The surface that this nanobody covers on the protein component of ribonuclease P from Hyphomicrobiales is a stretch of β-sheet bordered by helices and loops. Aromatic and aliphatic side chains lie exposed on the strands, with lysines and arginines around them. All structures and binding outcomes described here are computed rather than measured.

Target sequence: MERLLRRRDFLSAAKGRFVPQAGVLLQGRDRADDAPPRVGFTCTKKLGNAVARNRIRRRIKEAARLVMADVARPGFDYVLIGREASKTRAFEALKKDIISAVSKLHATPGVGDTRTKR

Starting nanobody: QVQLVESGGGPVEAGGSLRLSCAASGRTFSLSFMAWFRQAPGKEREFLSVLFPDYDFESIADSVKGRFTMSRDPAKITVYLQMNGLKPEDTAVYYCAAGNYRNSVLNGTESDFDDWGQGTQVTVSS

Residues are numbered sequentially along each chain, not by an antibody convention. At the outset, the binder's CDR2 sets Phe52 and Phe57 against target Phe18 and Leu25, while Leu106 of CDR3 hydrogen-bonds to Phe18, backbone to backbone. Each mutant is compared with its parent, the best design up to that point.

When F52Y is introduced into the starting design, predicted binding declines. The parent's Phe52 rests on target Phe18 and Leu25, whereas the mutant cannot be placed reliably on the target. The added hydroxyl may be costly to bury against these nonpolar side chains.

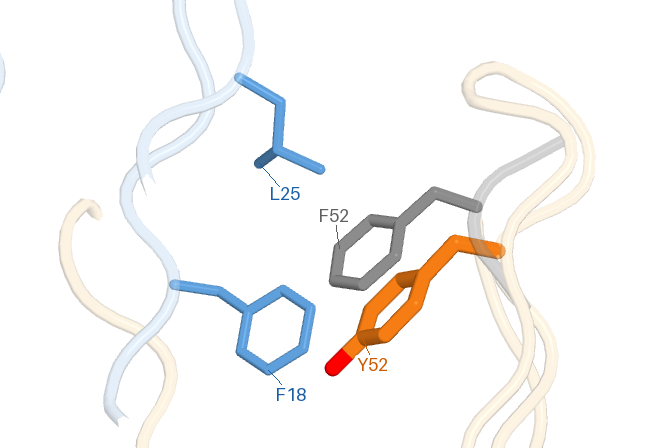
F52Y, with the old side chain in gray, the new one in orange, and target Phe18 and Leu25 in blue. Throughout, dashed lines are the polar contacts of just the one model drawn; only those that persist from model to model count as bonds in the text.

The V105D mutant is predicted to be a weaker binder than the parent. Val105 in CDR3 nestles among target Arg17, Val19, Lys104, Leu105 and Thr108, and with aspartate no convincing complex emerges. Despite the positive charges nearby, the site appears to call for a nonpolar group.

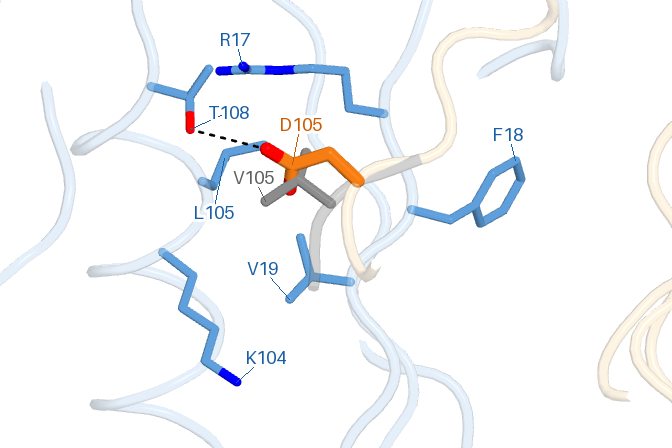
V105D among target Arg17, Val19, Lys104, Leu105 and Thr108.

Against this target, Y55K+V105I is computed to be strongly unfavorable. The parent's Tyr55 hydrogen-bonds to the backbone of target Gln21 and Val24 and leans on Val24, Leu25 and Arg83. The mutant has no well-defined binding mode. Lysine might be repelled by Arg83, or isoleucine might crowd the valine's site, but their effects cannot be separated.

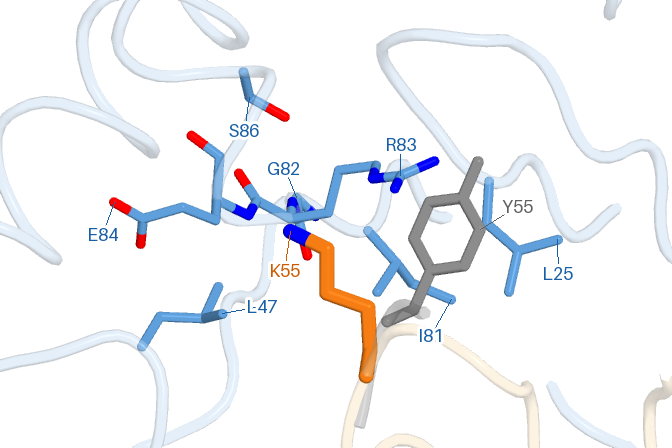
Y55K, laid onto the parent's pose, near target Leu25, Gly82 and Arg83.

When Y55N+N100R is introduced, predicted binding improves, and this mutant becomes the parent. The nanobody shifts on the target: Asn55 makes a backbone hydrogen bond to target Thr44, bonds to the backbone of Gly82 and touches Leu47. Binder Pro53 gains a backbone hydrogen bond to target Lys46 and binder Leu106 reaches target Pro20, while binder Ser104 leaves target Lys104. Arg100 makes no lasting contact, which points toward Asn55, although neither edit is tested alone.

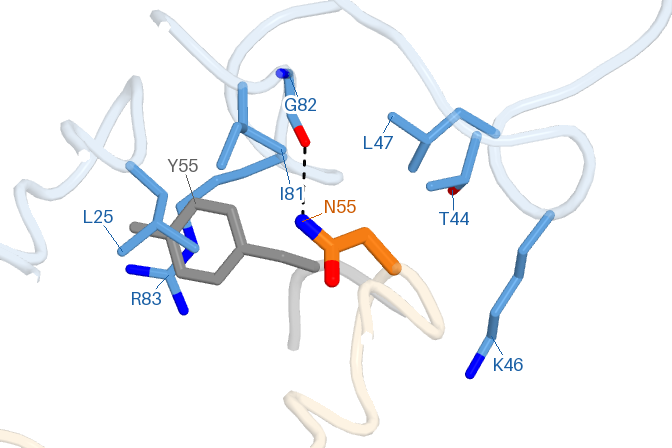
Y55N beside target Thr44, Lys46, Leu47 and Gly82.

The S32F mutant is modelled as a stronger binder than the parent and is carried forward. Neither serine nor phenylalanine at this CDR1 position touches the target steadily, though binder Tyr101 now meets target Arg83. The effect may be indirect, and the contacts do not settle it.

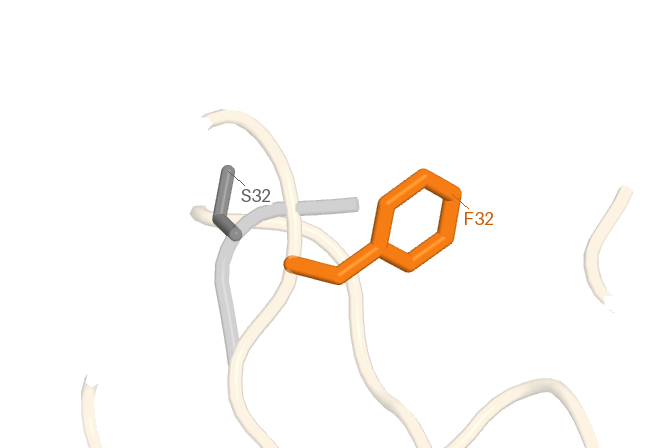
S32F in CDR1, with no target residue near enough to draw.

The prediction for F57N is strongly unfavorable. Phe57 in CDR2 spans target Phe18, Thr44 and Ile81, and with asparagine the nanobody finds no dependable orientation. A small polar amide probably cannot replace a ring over this largely hydrophobic patch.

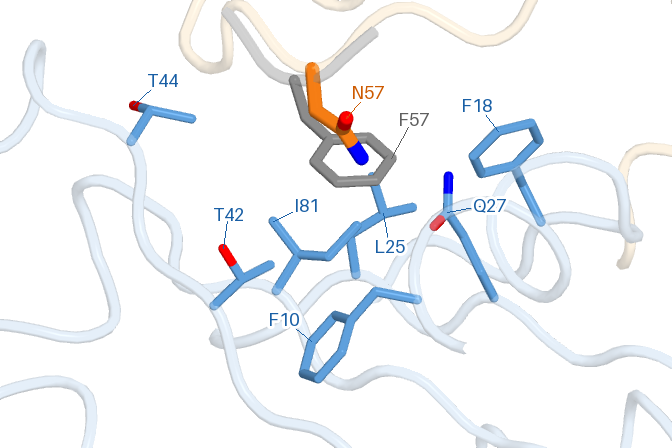
F57N facing target Phe18, Leu25, Thr44 and Ile81.

When Y101A is introduced, predicted binding declines. Tyr101 in CDR3 lies against target Pro20 and Arg83, and alanine holds neither. Binder Phe32 takes up both contacts and Ser59 bonds to the backbone of target Ala14, but these gains apparently do not make up for the lost ring.

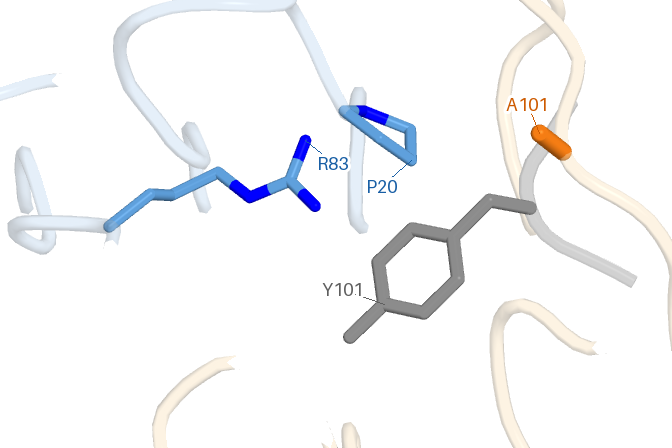
Y101A next to target Pro20 and Arg83.

The N107D mutant is expected to bind more strongly than the parent, and replaces it. This CDR3 residue trades contact with target Val111 for contact with Arg17, whose positive charge plausibly suits a carboxylate, although no salt bridge is seen. Elsewhere, binder Phe32 settles on target Pro20 and Arg83, binder Tyr101 releases Arg83, and framework Asp62 meets target Lys15.

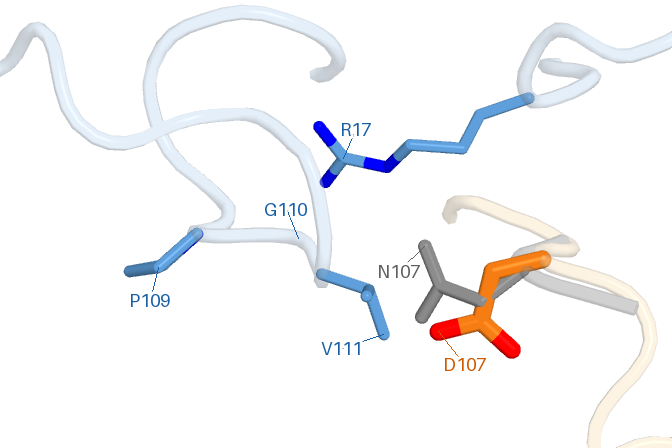
N107D near target Arg17 and Val111.

S104G is computed to be unfavorable. Serine and glycine alike only graze target Phe18, Val19 and Pro20, but the neighboring binder residue Asn103 loses its backbone hydrogen bond to target Lys104. Glycine may loosen CDR3, which would explain how a residue with so little contact can matter.

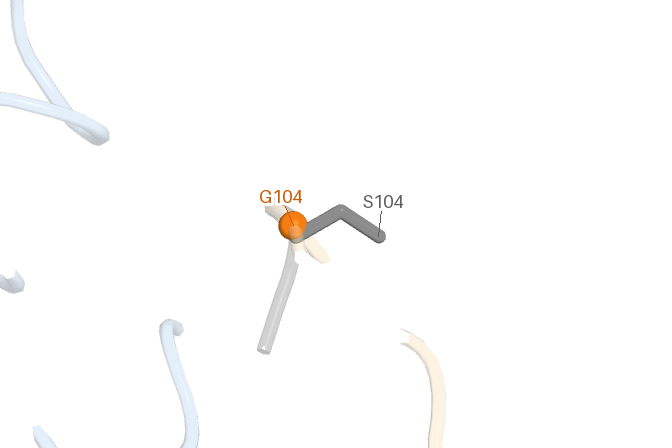
S104G in CDR3, with no target residue close enough to be shown.

When F52A+V105I is introduced, predicted binding falls sharply. In the parent, Phe52 covers target Phe18 and Leu25, and Val105 fits against target Arg17, Val19 and Thr108. The mutant yields no trustworthy complex. Loss of the ring and extra bulk at 105 are both plausible causes, and neither is isolated.

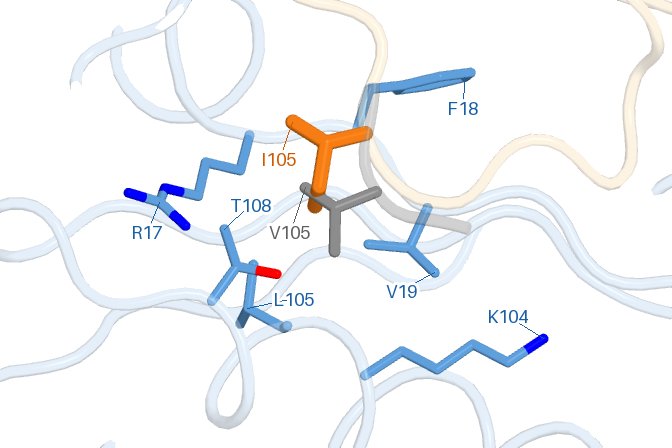
The V105I edit among target Arg17, Val19 and Thr108.

The N55R+Y101L mutant is predicted to be a far weaker binder than the parent. The edits replace Asn55, bonded to target Thr44 and Gly82, and Tyr101, which by now lies on target Pro20 and Gln21 and bonds to the backbone of Ala22. The mutant's placement is uncertain. Arginine may be too long or too positive beside target Arg83, and leucine lacks tyrosine's hydroxyl, so either could be responsible.

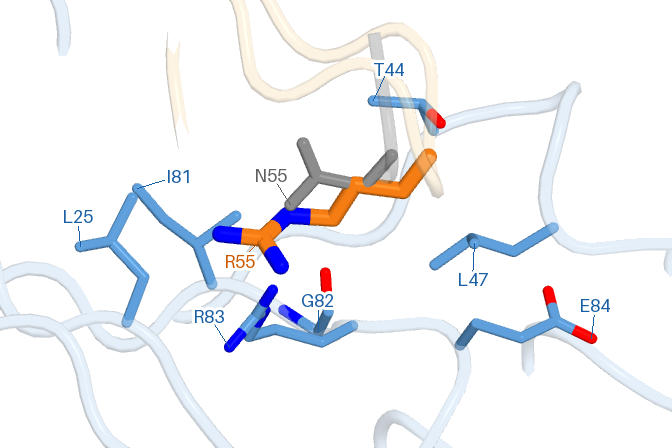
The N55R edit near target Thr44, Gly82 and Arg83.

For N55S, the computed effect is unfavorable. Serine keeps the hydrogen bonds to target Thr44 and Gly82 but touches Arg83 instead of Leu47. Binder Val50 and Phe57 lose contact with target Phe18 and Thr44, respectively, and binder Asp54 loses its bond to the backbone of target Glu84. Asparagine thus seems to help seat the whole of CDR2.

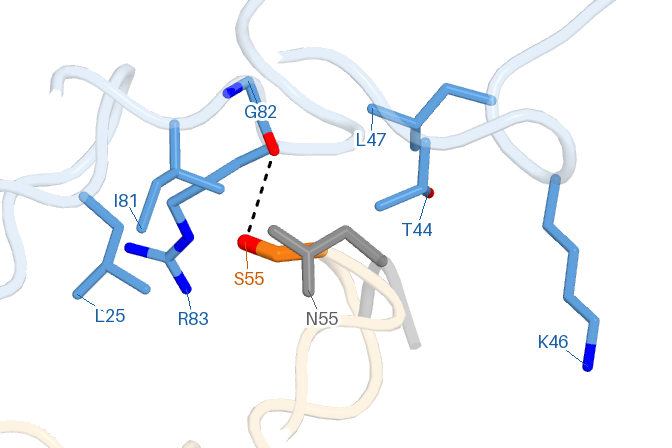
N55S beside target Thr44, Leu47, Gly82 and Arg83.

When Y101D is introduced, predicted binding declines. Aspartate keeps none of tyrosine's contacts with target Pro20, Gln21 and Ala22. Like alanine, it is probably too short to cover this edge of the site.

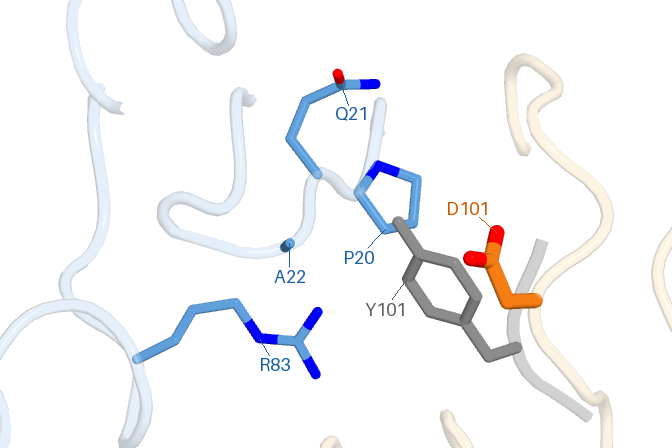
Y101D opposite target Pro20, Gln21 and Ala22.

The V105F mutant is modelled as a far weaker binder than the parent. Phenylalanine still touches target Arg17 and Thr108 but loses Val19. Along CDR3, Tyr101 and Asn103 give up their hydrogen bonds to target Ala22 and Lys104, and Leu106 parts from target Pro20. The ring appears too large for the site and may pry the loop away.

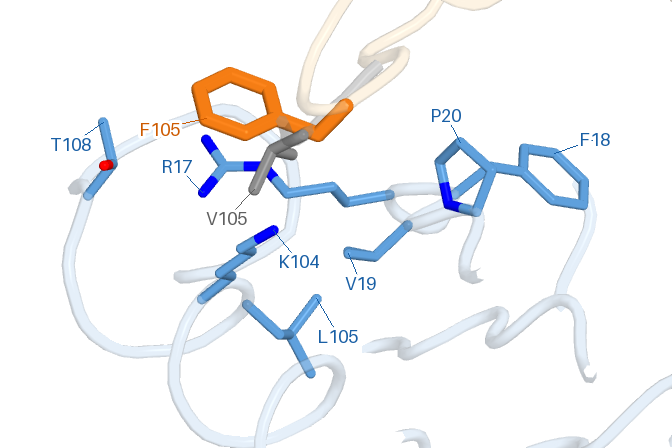
V105F among target Arg17, Val19, Lys104 and Thr108.

P53L is predicted to be favorable and is kept. Leucine preserves the backbone hydrogen bond to target Lys46, and binder Asp56 gains a salt bridge to that lysine, while binder Asp54 loses its bond to the backbone of target Glu84. Removing proline's constraint may let CDR2 adjust to form the ion pair.

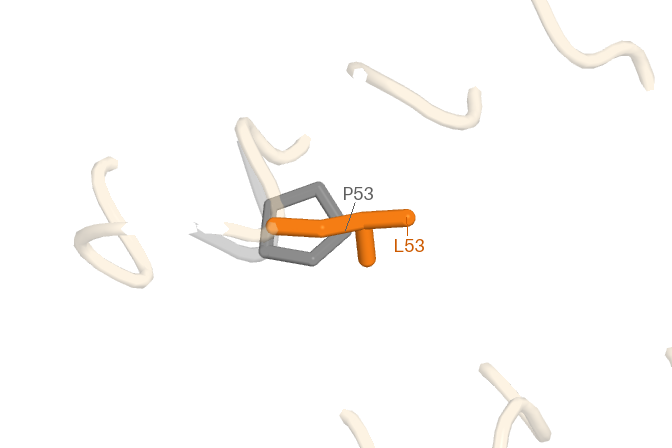
P53L in CDR2, with no target residue within drawing range.

The best design overall carries S32F+P53L+Y55N+N100R+N107D. It is predicted to bind far better than the starting nanobody, and its interface is modelled with confidence.

Final nanobody: QVQLVESGGGPVEAGGSLRLSCAASGRTFSLFFMAWFRQAPGKEREFLSVLFLDNDFESIADSVKGRFTMSRDPAKITVYLQMNGLKPEDTAVYYCAAGRYRNSVLDGTESDFDDWGQGTQVTVSS

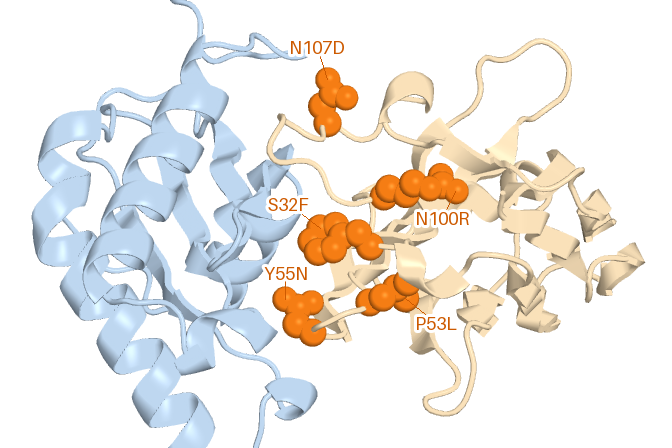
The final complex, with the target in pale blue, the binder in pale orange, and side chains that differ from the start as orange spheres.

The predictions favor a binder that covers the target's hydrophobic strands with closely fitted side chains. Phenylalanines at binder positions 52 and 57 serve the patch formed by target Phe18, Leu25 and Ile81. In CDR3, a compact valine at 105 fits against target Val19, Leu106 pairs with the backbone of target Phe18, and tyrosine at 101 reaches target Pro20 through Ala22. Phenylalanine at 32 adds cover over target Pro20 and Arg83.

Around this core, the preferred groups are polar or acidic. Asparagine fares best of the residues tried at 55, though it arrives together with Arg100. In the final model, with leucine at 53, binder Asp54, Asp56 and Asp62 form salt bridges with target Arg83, Lys46 and Lys15, respectively, and binder Asp107 lies against target Arg17. The predictions argue against added polarity at 52 or 57, charge or a bulky ring at 105, short side chains at 101, glycine at 104 and serine at 55. Long basic residues at 55 and isoleucine at 105 are also suspect, but appear only alongside other edits.